The target is an N-acyl-L-amino acid amidohydrolase from Bacillales: MTDRFQLAYEKEQDMIETRRYLHQYPELSFQEKHTHDYIVERLQKLNFQIDAHVGQNGILARISGEEPGPTIALRADFDALPIEDLKDVPYRSKVPGVMHACGHDGHTSILLTVAELLHAHQSELKGTVVLIFQYGEELTPGGAQEMIADNALMGVDKIYGNHLWTGYPTGTIHTRPRAYDGTAR

The starting design is a 66-residue minibinder: QFDFDDDDNAYIFELFVFYKKNGGELRMERYIFRFPATDDDDDADRAFFKAAYIMFLYVMHSMKNF

Predicted complex (target, then binder):
């Protein structure tokens, strides 16, 4: 049976389209209205329990299996930077002077893809997964503190975050994870 | 012979997990995955897909072994 290859190919193509769509329509910190609404709409199609107004513009989306277990959170950011996109590709930002130069379109598409996988495997979940979509990451004070004040981490046993980087020189790490007492640094 | 004179370009996927150890001490673990890259624009998208699947697998594993 080769259904696994066909399914994997379709999921990859869907993710590429999602990231490229987000790349074309970036929005600055605290101005992410259409990105916010897009994420909510995608999650609504997957039967998540959604709180779309955590802090000013944050999203929490929950999915649970039938068996008890931990609450695991996954976090992505979705704001863009005031940088002109000069990339010569069809999916270049269509918003003058704004670009996802820090890869938040990728982070968001990762979590949306995970959301689809969780939905497809919901009967296998033992506990609850909370997807956290954070606004205003690039500015200080940012959206994270406002979401935490609105109890975004309540009941969470573990929280996963991620970064995807390009071009690391051999033997050098340019960026490092920050300290992790539940507050941004 | 290793020949790296070209770029050993790669996408580095870092997965962080934060949790409280018994007794309330905050802990962080970091997992690093290296995806070889070419100059193809699609390499970033393929790396994002691999990252999503790895993240999904770690979540499922965490629930199983909690």
């Amino acid at each position: 049976m080769t259904d696994r290859f066909q399914l994997a190919y379709e999921k990859e193509q869907d993710m590429i389209e999602t990231r490229r769509y987000l790349h074309q329509y970036p929005e600055l910190s605290f101005q992410e209205k259409h990105t916010h609404d897009y994420i909510v709409e995608r999650l609504q199609k997957l039967n998540f329990q959604i709180d779309a107004h955590v802090g000013q513009n944050g999203i929490l989306a929950r999915i649970s299996g039938e068996e008890p277990g931990p609450t695991i959170a996954l976090r992505a950011d979705f704001d863009a930077l005031p940088i002109e996109d000069l990339k010569d590709v069809p999916y270049r930002s269509k918003v003058p002077g704004v670009m996802h130069a820090c890869g938040h379109d990728g982070h968001t598409s990762i979590l949306l893809t995970v959301a689809e996988l969780l939905h497809a495997h919901q009967s296998e979940l033992k506990g609850t997964v909370v997807l956290i979509f954070q606004y205003g990451e690039e500015l200080t004070p940012g959206g994270a503190q406002e979401m935490i004040a609105d109890n975004a981490l309540m009941g969470v046993d573990k929280i996963y975050g991620n970064h995807l980087w390009t071009g690391y020189p051999t033997g050098t790490i340019h960026t490092r994870p920050r300290a992790y007492d539940g507050t941004a640094r | 012979q290793f020949d790296f004179d070209d770029d050993d370009n790669a996408y580095i996927f870092e997965l962080f997990v934060f949790y409280k150890k018994n007794g309330g001490e905050l802990r962080m673990e970091r997992y690093i995955f290296r995806f070889p890259a070419t100059d193809d624009d699609d390499d970033a998208d393929r790396a994002f897909f691999k990252a999503a699947y790895i993240m999904f697998l770690y979540v499922m594993h965490s629930m199983k072994n909690f």

Below, labels such as Y160 always denote target residues, and binder residues are given by position. The binder's first strand pairs with the target backbone at I159, G161, H163 and W165. Its helix runs from R19 and R20, across a hydrophobic surface including M15, I110 and V114, to L125 and V129. All structures and binding effects described here are computed, not measured.

## Variant 1

The substitutions are F to L at position 13, D to E at 45 and F to E at 48. Originally, 13 touches N162 and L164, 45 forms salt bridges with R19 and R20, and 48 rests against M15, R19, G106, I110 and L164. Carrying these changes, the binder is predicted to attach less firmly. The pose shifts, 13 loses L164, and 48 pairs with R19 but leaves M15 and G106. An added salt bridge may not repay lost aromatic packing.

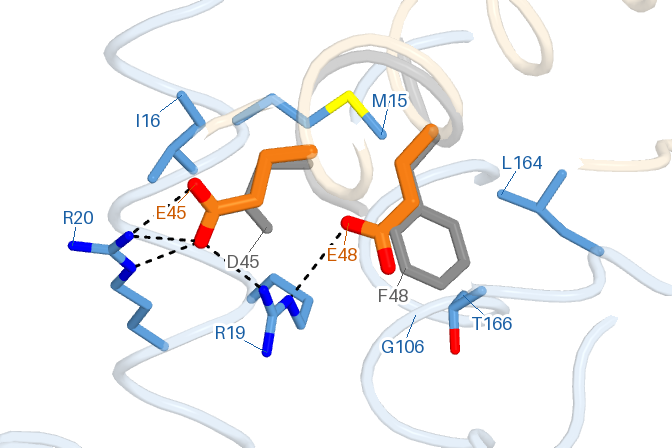
F to E at 48 and D to E at 45 near M15, R19 and R20, with old side chains gray, new ones orange and target residues blue. Dashes in these pictures mark polar contacts in a single prediction; the text counts only contacts that most of the models share.

## Variant 2

F to Y at position 13 accompanies V to A at 17, which touches K158 and Y160, and S to D at 62, which hydrogen-bonds to Y160. The prediction is that binding strengthens, and this becomes the working design. The tyrosine adds contact with H163, and the alanine keeps both neighbours. The aspartate retains the hydrogen bond and gains a salt bridge to K158, a plausible source of improvement.

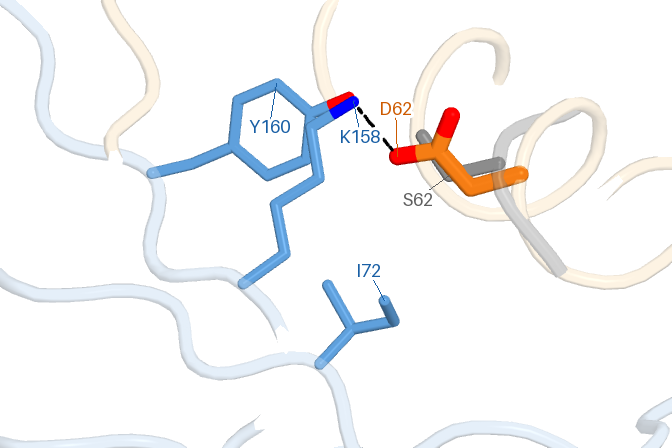
S to D at 62, with I72, K158 and Y160.

## Variant 3

This variant changes F to N at position 2, D to N at 8 and F to V at 35. The phenylalanines graze T170 and L164 respectively, and 8 has no lasting partner. We would expect weaker binding than the working design's. Position 2 gains a backbone hydrogen bond with T166, 8 brushes G167, and 35 loses contact. These marginal differences do not explain the decline.

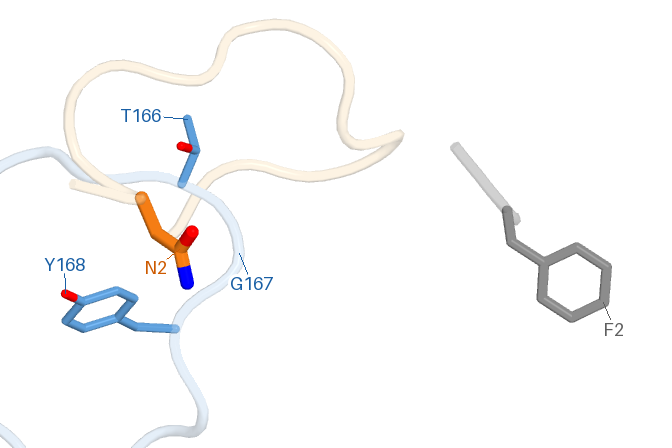
F to N at 2 near T166, G167 and Y168, with the old binder overlaid on the new pose.

## Variant 4

The substitutions are N to Q at position 9, F to Q at 16, A to Y at 17 and D to E at 45. Beforehand, 9 skims Y168, 16 lies against G161 and N162, and 17 meets K158 and Y160. In the model, this binder underperforms the working design. Position 16 keeps its backbone hydrogen bond but loses its packing, and 17 leaves K158. Poorer side-chain fit along the strand may be responsible.

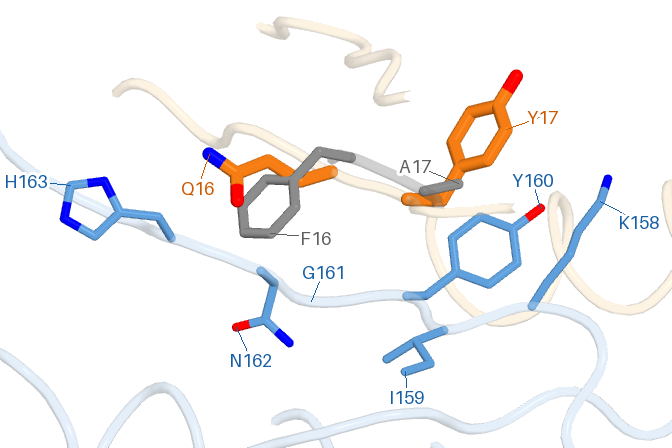
F to Q at 16 and A to Y at 17, along K158 to H163.

## Variant 5

D to N at position 42 and A to L at 44 alter residues without stable contacts, while M to L at 63 alters one touching L125 through V129. The binder is predicted to attach more firmly, and all three are carried forward. The asparagine hydrogen-bonds to R20, 44 grazes L164 and T166, and 63 trades T128 for I72. Branched leucine may suit this hydrophobic patch, although the gain could come from either end of the helix.

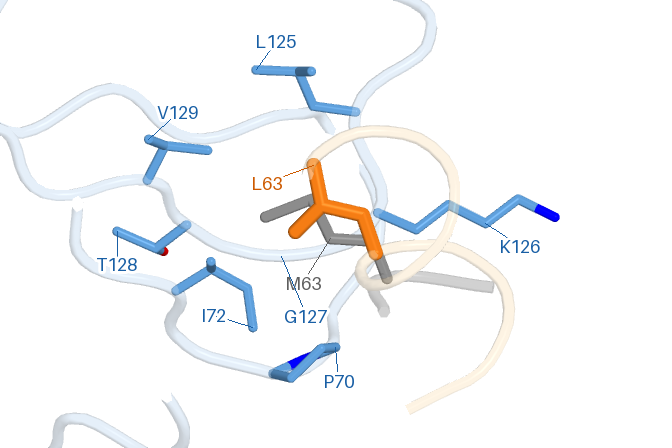
M to L at 63, with I72 and L125 to V129.

## Variant 6

Here F to L at position 4 joins D to L at 8 and D to Y at 45. Position 4 rests on G171 and T172, 8 brushes Y168 and P169, and 45 pairs with both arginines. The computed effect is a large weakening. Neither leucine holds a contact, and the tyrosine touches M15, I16 and R19 without salt bridges. The pose shifts, and strand pairing at W165 is lost. Both the missing ring and the missing charge are likely contributors.

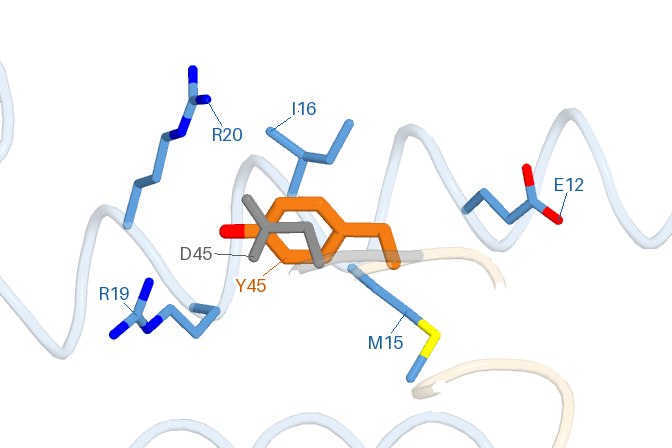
D to Y at 45, with M15, I16, R19 and R20.

## Variant 7

The substitutions are Y to L at position 13, R to Q at 34 and A to I at 52. Position 13 spans N162 to L164, 34 has no regular partner, and 52 faces M15, I110 and T113. We would expect much weaker binding than the working design's. Position 13 loses H163, and 16 loses its packing. Isoleucine reaches nothing that alanine did not, so its bulk may crowd the helix interface.

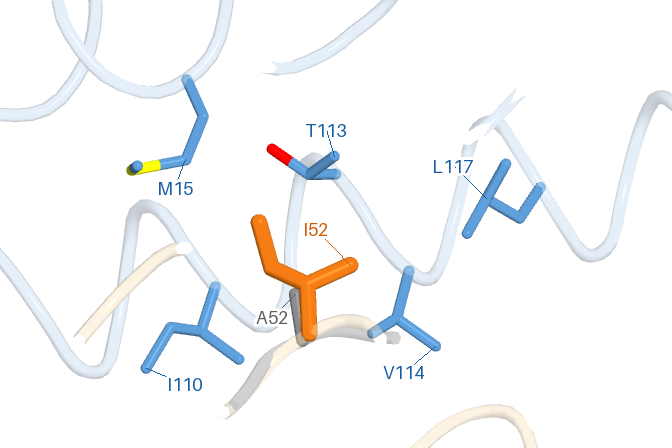
A to I at 52, with M15, I110 and T113.

## Variant 8

D to S at position 7, which grazes Y168 and T170, comes with D to E at 45 and Y to L at 53, which touches F5 and A8. As modelled, the binder performs about like the working design, which is retained. The glutamate keeps both salt bridges and packs further along R19 and R20, while 7 loses contact and 53 merely brushes L117. Gains and losses may cancel.

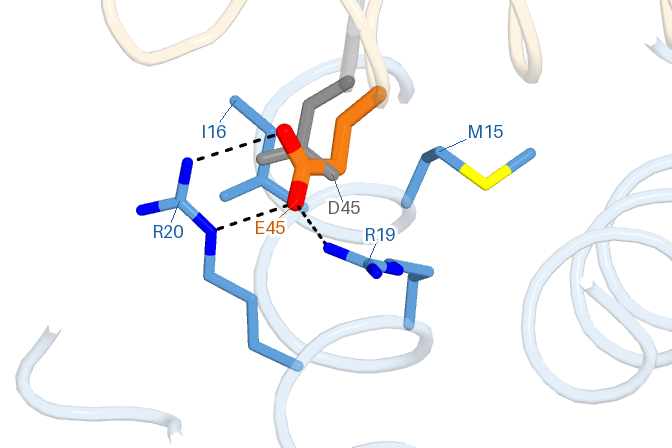
D to E at 45, with I16, R19 and R20.

## Variant 9

This variant changes A to E at position 17, F to Y at 18, F to L at 56 and M to Q at 60. The originals contact, in order, K158 and Y160; the I159 backbone; L117, L118 and H121; and L125. The binder is predicted to attach far less firmly. It adopts a different pose, in which only L117 survives among those contacts. Polar replacements and a smaller side chain at 56 may together undermine hydrophobic packing.

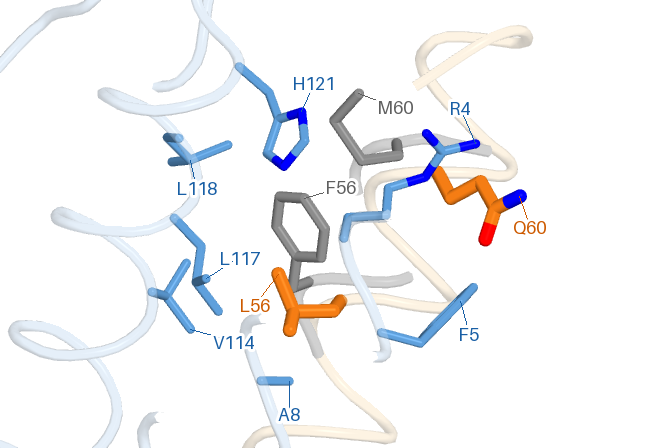
F to L at 56 and M to Q at 60, with R4, V114, L117, L118 and H121.

## Variant 10

Three reversions, Y to F at position 13, A to V at 17 and L to M at 63, accompany F to Y at 16. Beforehand, their partners include H163, K158, I72 and N162, respectively. The prediction is that binding weakens. Position 13 loses H163, 63 loses I72, and 16 loses its packing. This supports the earlier choices without separating their effects.

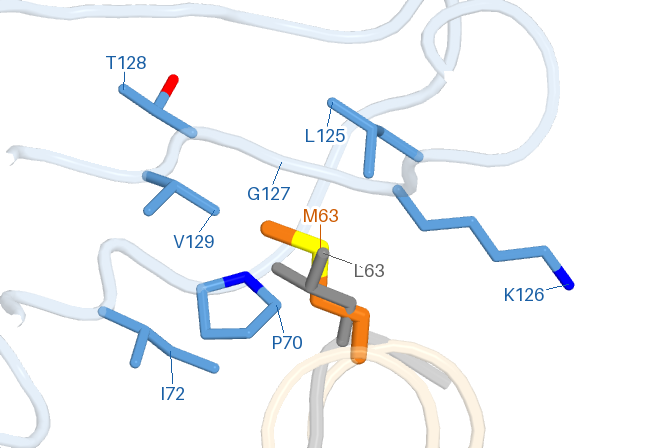
L to M at 63, with I72 and L125 to V129.

## Variant 11

The substitutions are F to L at position 4, F to A at 16, D to N at 45 and F to Y at 66. They replace residues contacting G171 and T172; G161 and N162; I16 and both arginines; and P70, D157 and K158. We would expect far weaker binding than the working design's. Positions 4 and 16 disengage, 45 exchanges its salt bridges for a hydrogen bond to R19, and 66 gains one to the D157 backbone. As in variant 6, the pose shifts and pairing at W165 fails, again implicating 4, 45 or both.

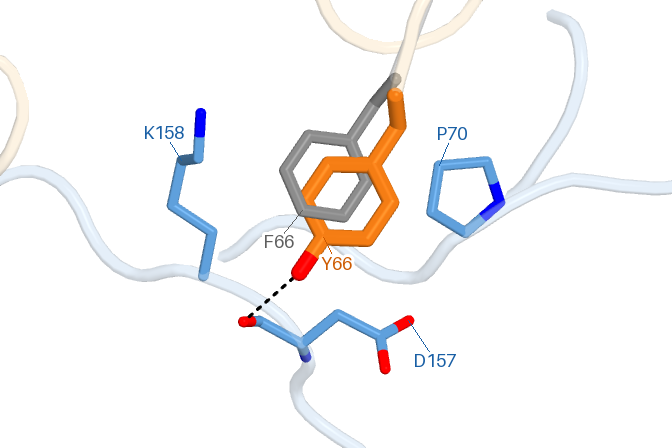
F to Y at 66, with P70, D157 and K158.

## Variant 12

D to E at position 7 comes with R to P at 34 and L to F at 57. Only 7 touches the target, lightly, at Y168 and T170. The modelled binder roughly matches the working design, which stays. None of the replacements makes a lasting contact, which probably explains the tolerance.

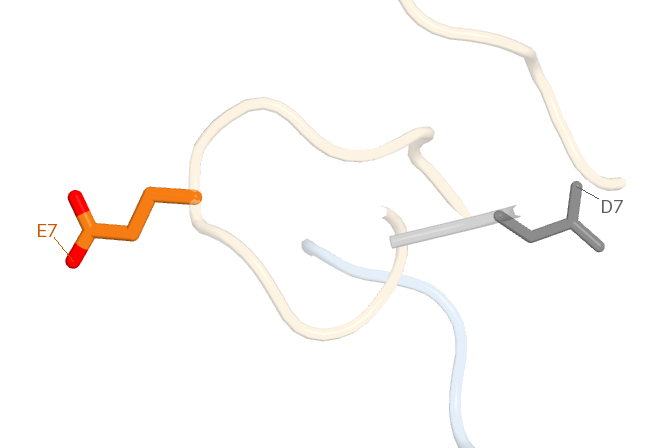
D to E at 7, with the old binder overlaid on the new pose and no target residue close enough to draw.

## Variant 13

This variant changes K to R at position 20, D to P at 41, D to E at 45 and F to Y at 48. Position 20 grazes D157, 41 has no stable partner, 45 pairs with the arginines, and 48 meets R19, G106, I110 and L164. The binder is predicted to attach more firmly and becomes the working design. Position 41 gains a backbone hydrogen bond with R20, the tyrosine adds M15, and 46 pairs with E12. The glutamate also appeared in variant 8 without net benefit, so the gain probably requires the other substitutions.

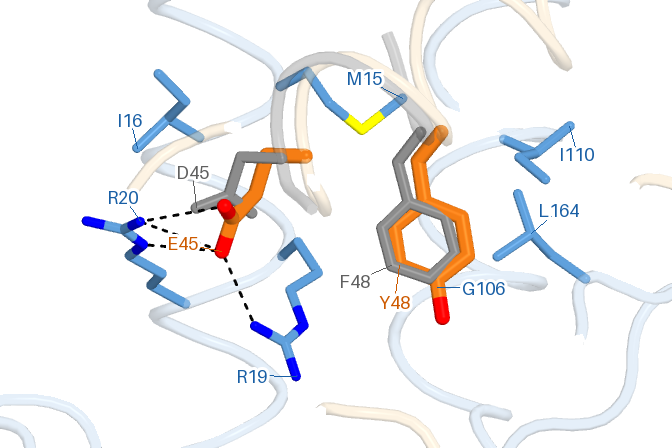
F to Y at 48 and D to E at 45, with M15, R19, R20, I110 and L164.

## Variant 14

The substitutions are D to G at position 39, Y to L at 53, Y to F at 58 and H to D at 61. Position 53 skims L117, 58 rests on Y160, and the others lack regular contacts. Predicted binding is essentially unchanged, and the working design stands. Both contacts persist, suggesting that the hydroxyl at 58 contributes little.

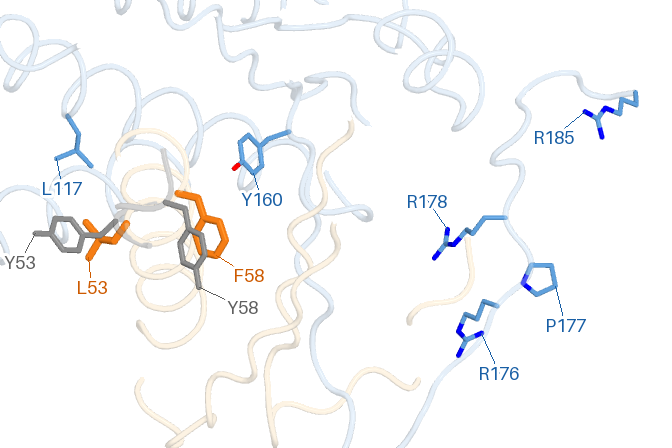
Y to F at 58 and Y to L at 53, with Y160 and L117.

## Variant 15

F to Y at position 16 accompanies E to T at 29 and I to T at 32. Position 16 lies against G161 and N162, 29 forms a salt bridge with K158, and 32 has no steady partner. We would expect binding about on par with the working design's, which is kept. The tyrosine preserves the contacts at 16, while the salt bridge disappears and seems dispensable.

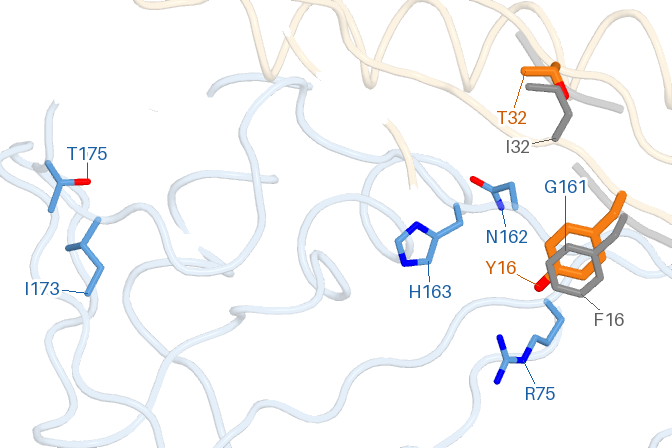
F to Y at 16 and I to T at 32, with G161, N162 and H163.

## What the target asks of a binder

The best design is variant 13, which includes the substitutions of variants 2 and 5 and is predicted to bind far better than the start: QFDFDDDDNAYIYELFAFYRKNGGELRMERYIFRFPATDDPNDLERAYFKAAYIMFLYVMHDLKNF

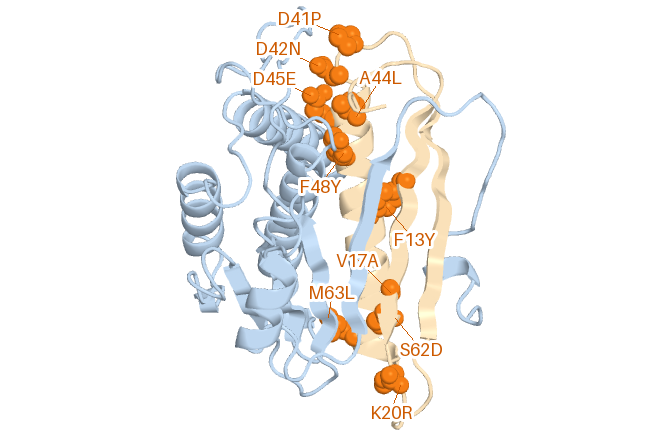
The final complex, with the target pale blue, the binder pale orange and side chains differing from the start as orange spheres.

Because substitutions came in groups, individual preferences remain inferences. The predictions favor a strand paired with I159 to W165 through positions 12, 14, 16 and 18. On that strand, they favor tyrosine at 13, which hydrogen-bonds to N162 in the final model, an aromatic ring at 16 and a small residue at 17.

Along the helix, they favor an acid at 45 for R19 and R20, and aspartate at 62 for K158 and Y160. Between these belong an aromatic at 48, alanine at 52 and hydrophobic residues at 55, 56, 59 and 60, followed by leucine at 63. Proline at 41 and asparagine at 42 add hydrogen bonds with R20.

The predictions argue against removing the charge at 45, placing one at 48, enlarging 52, or giving up the aromatic rings at 4, 13, 16 and 56.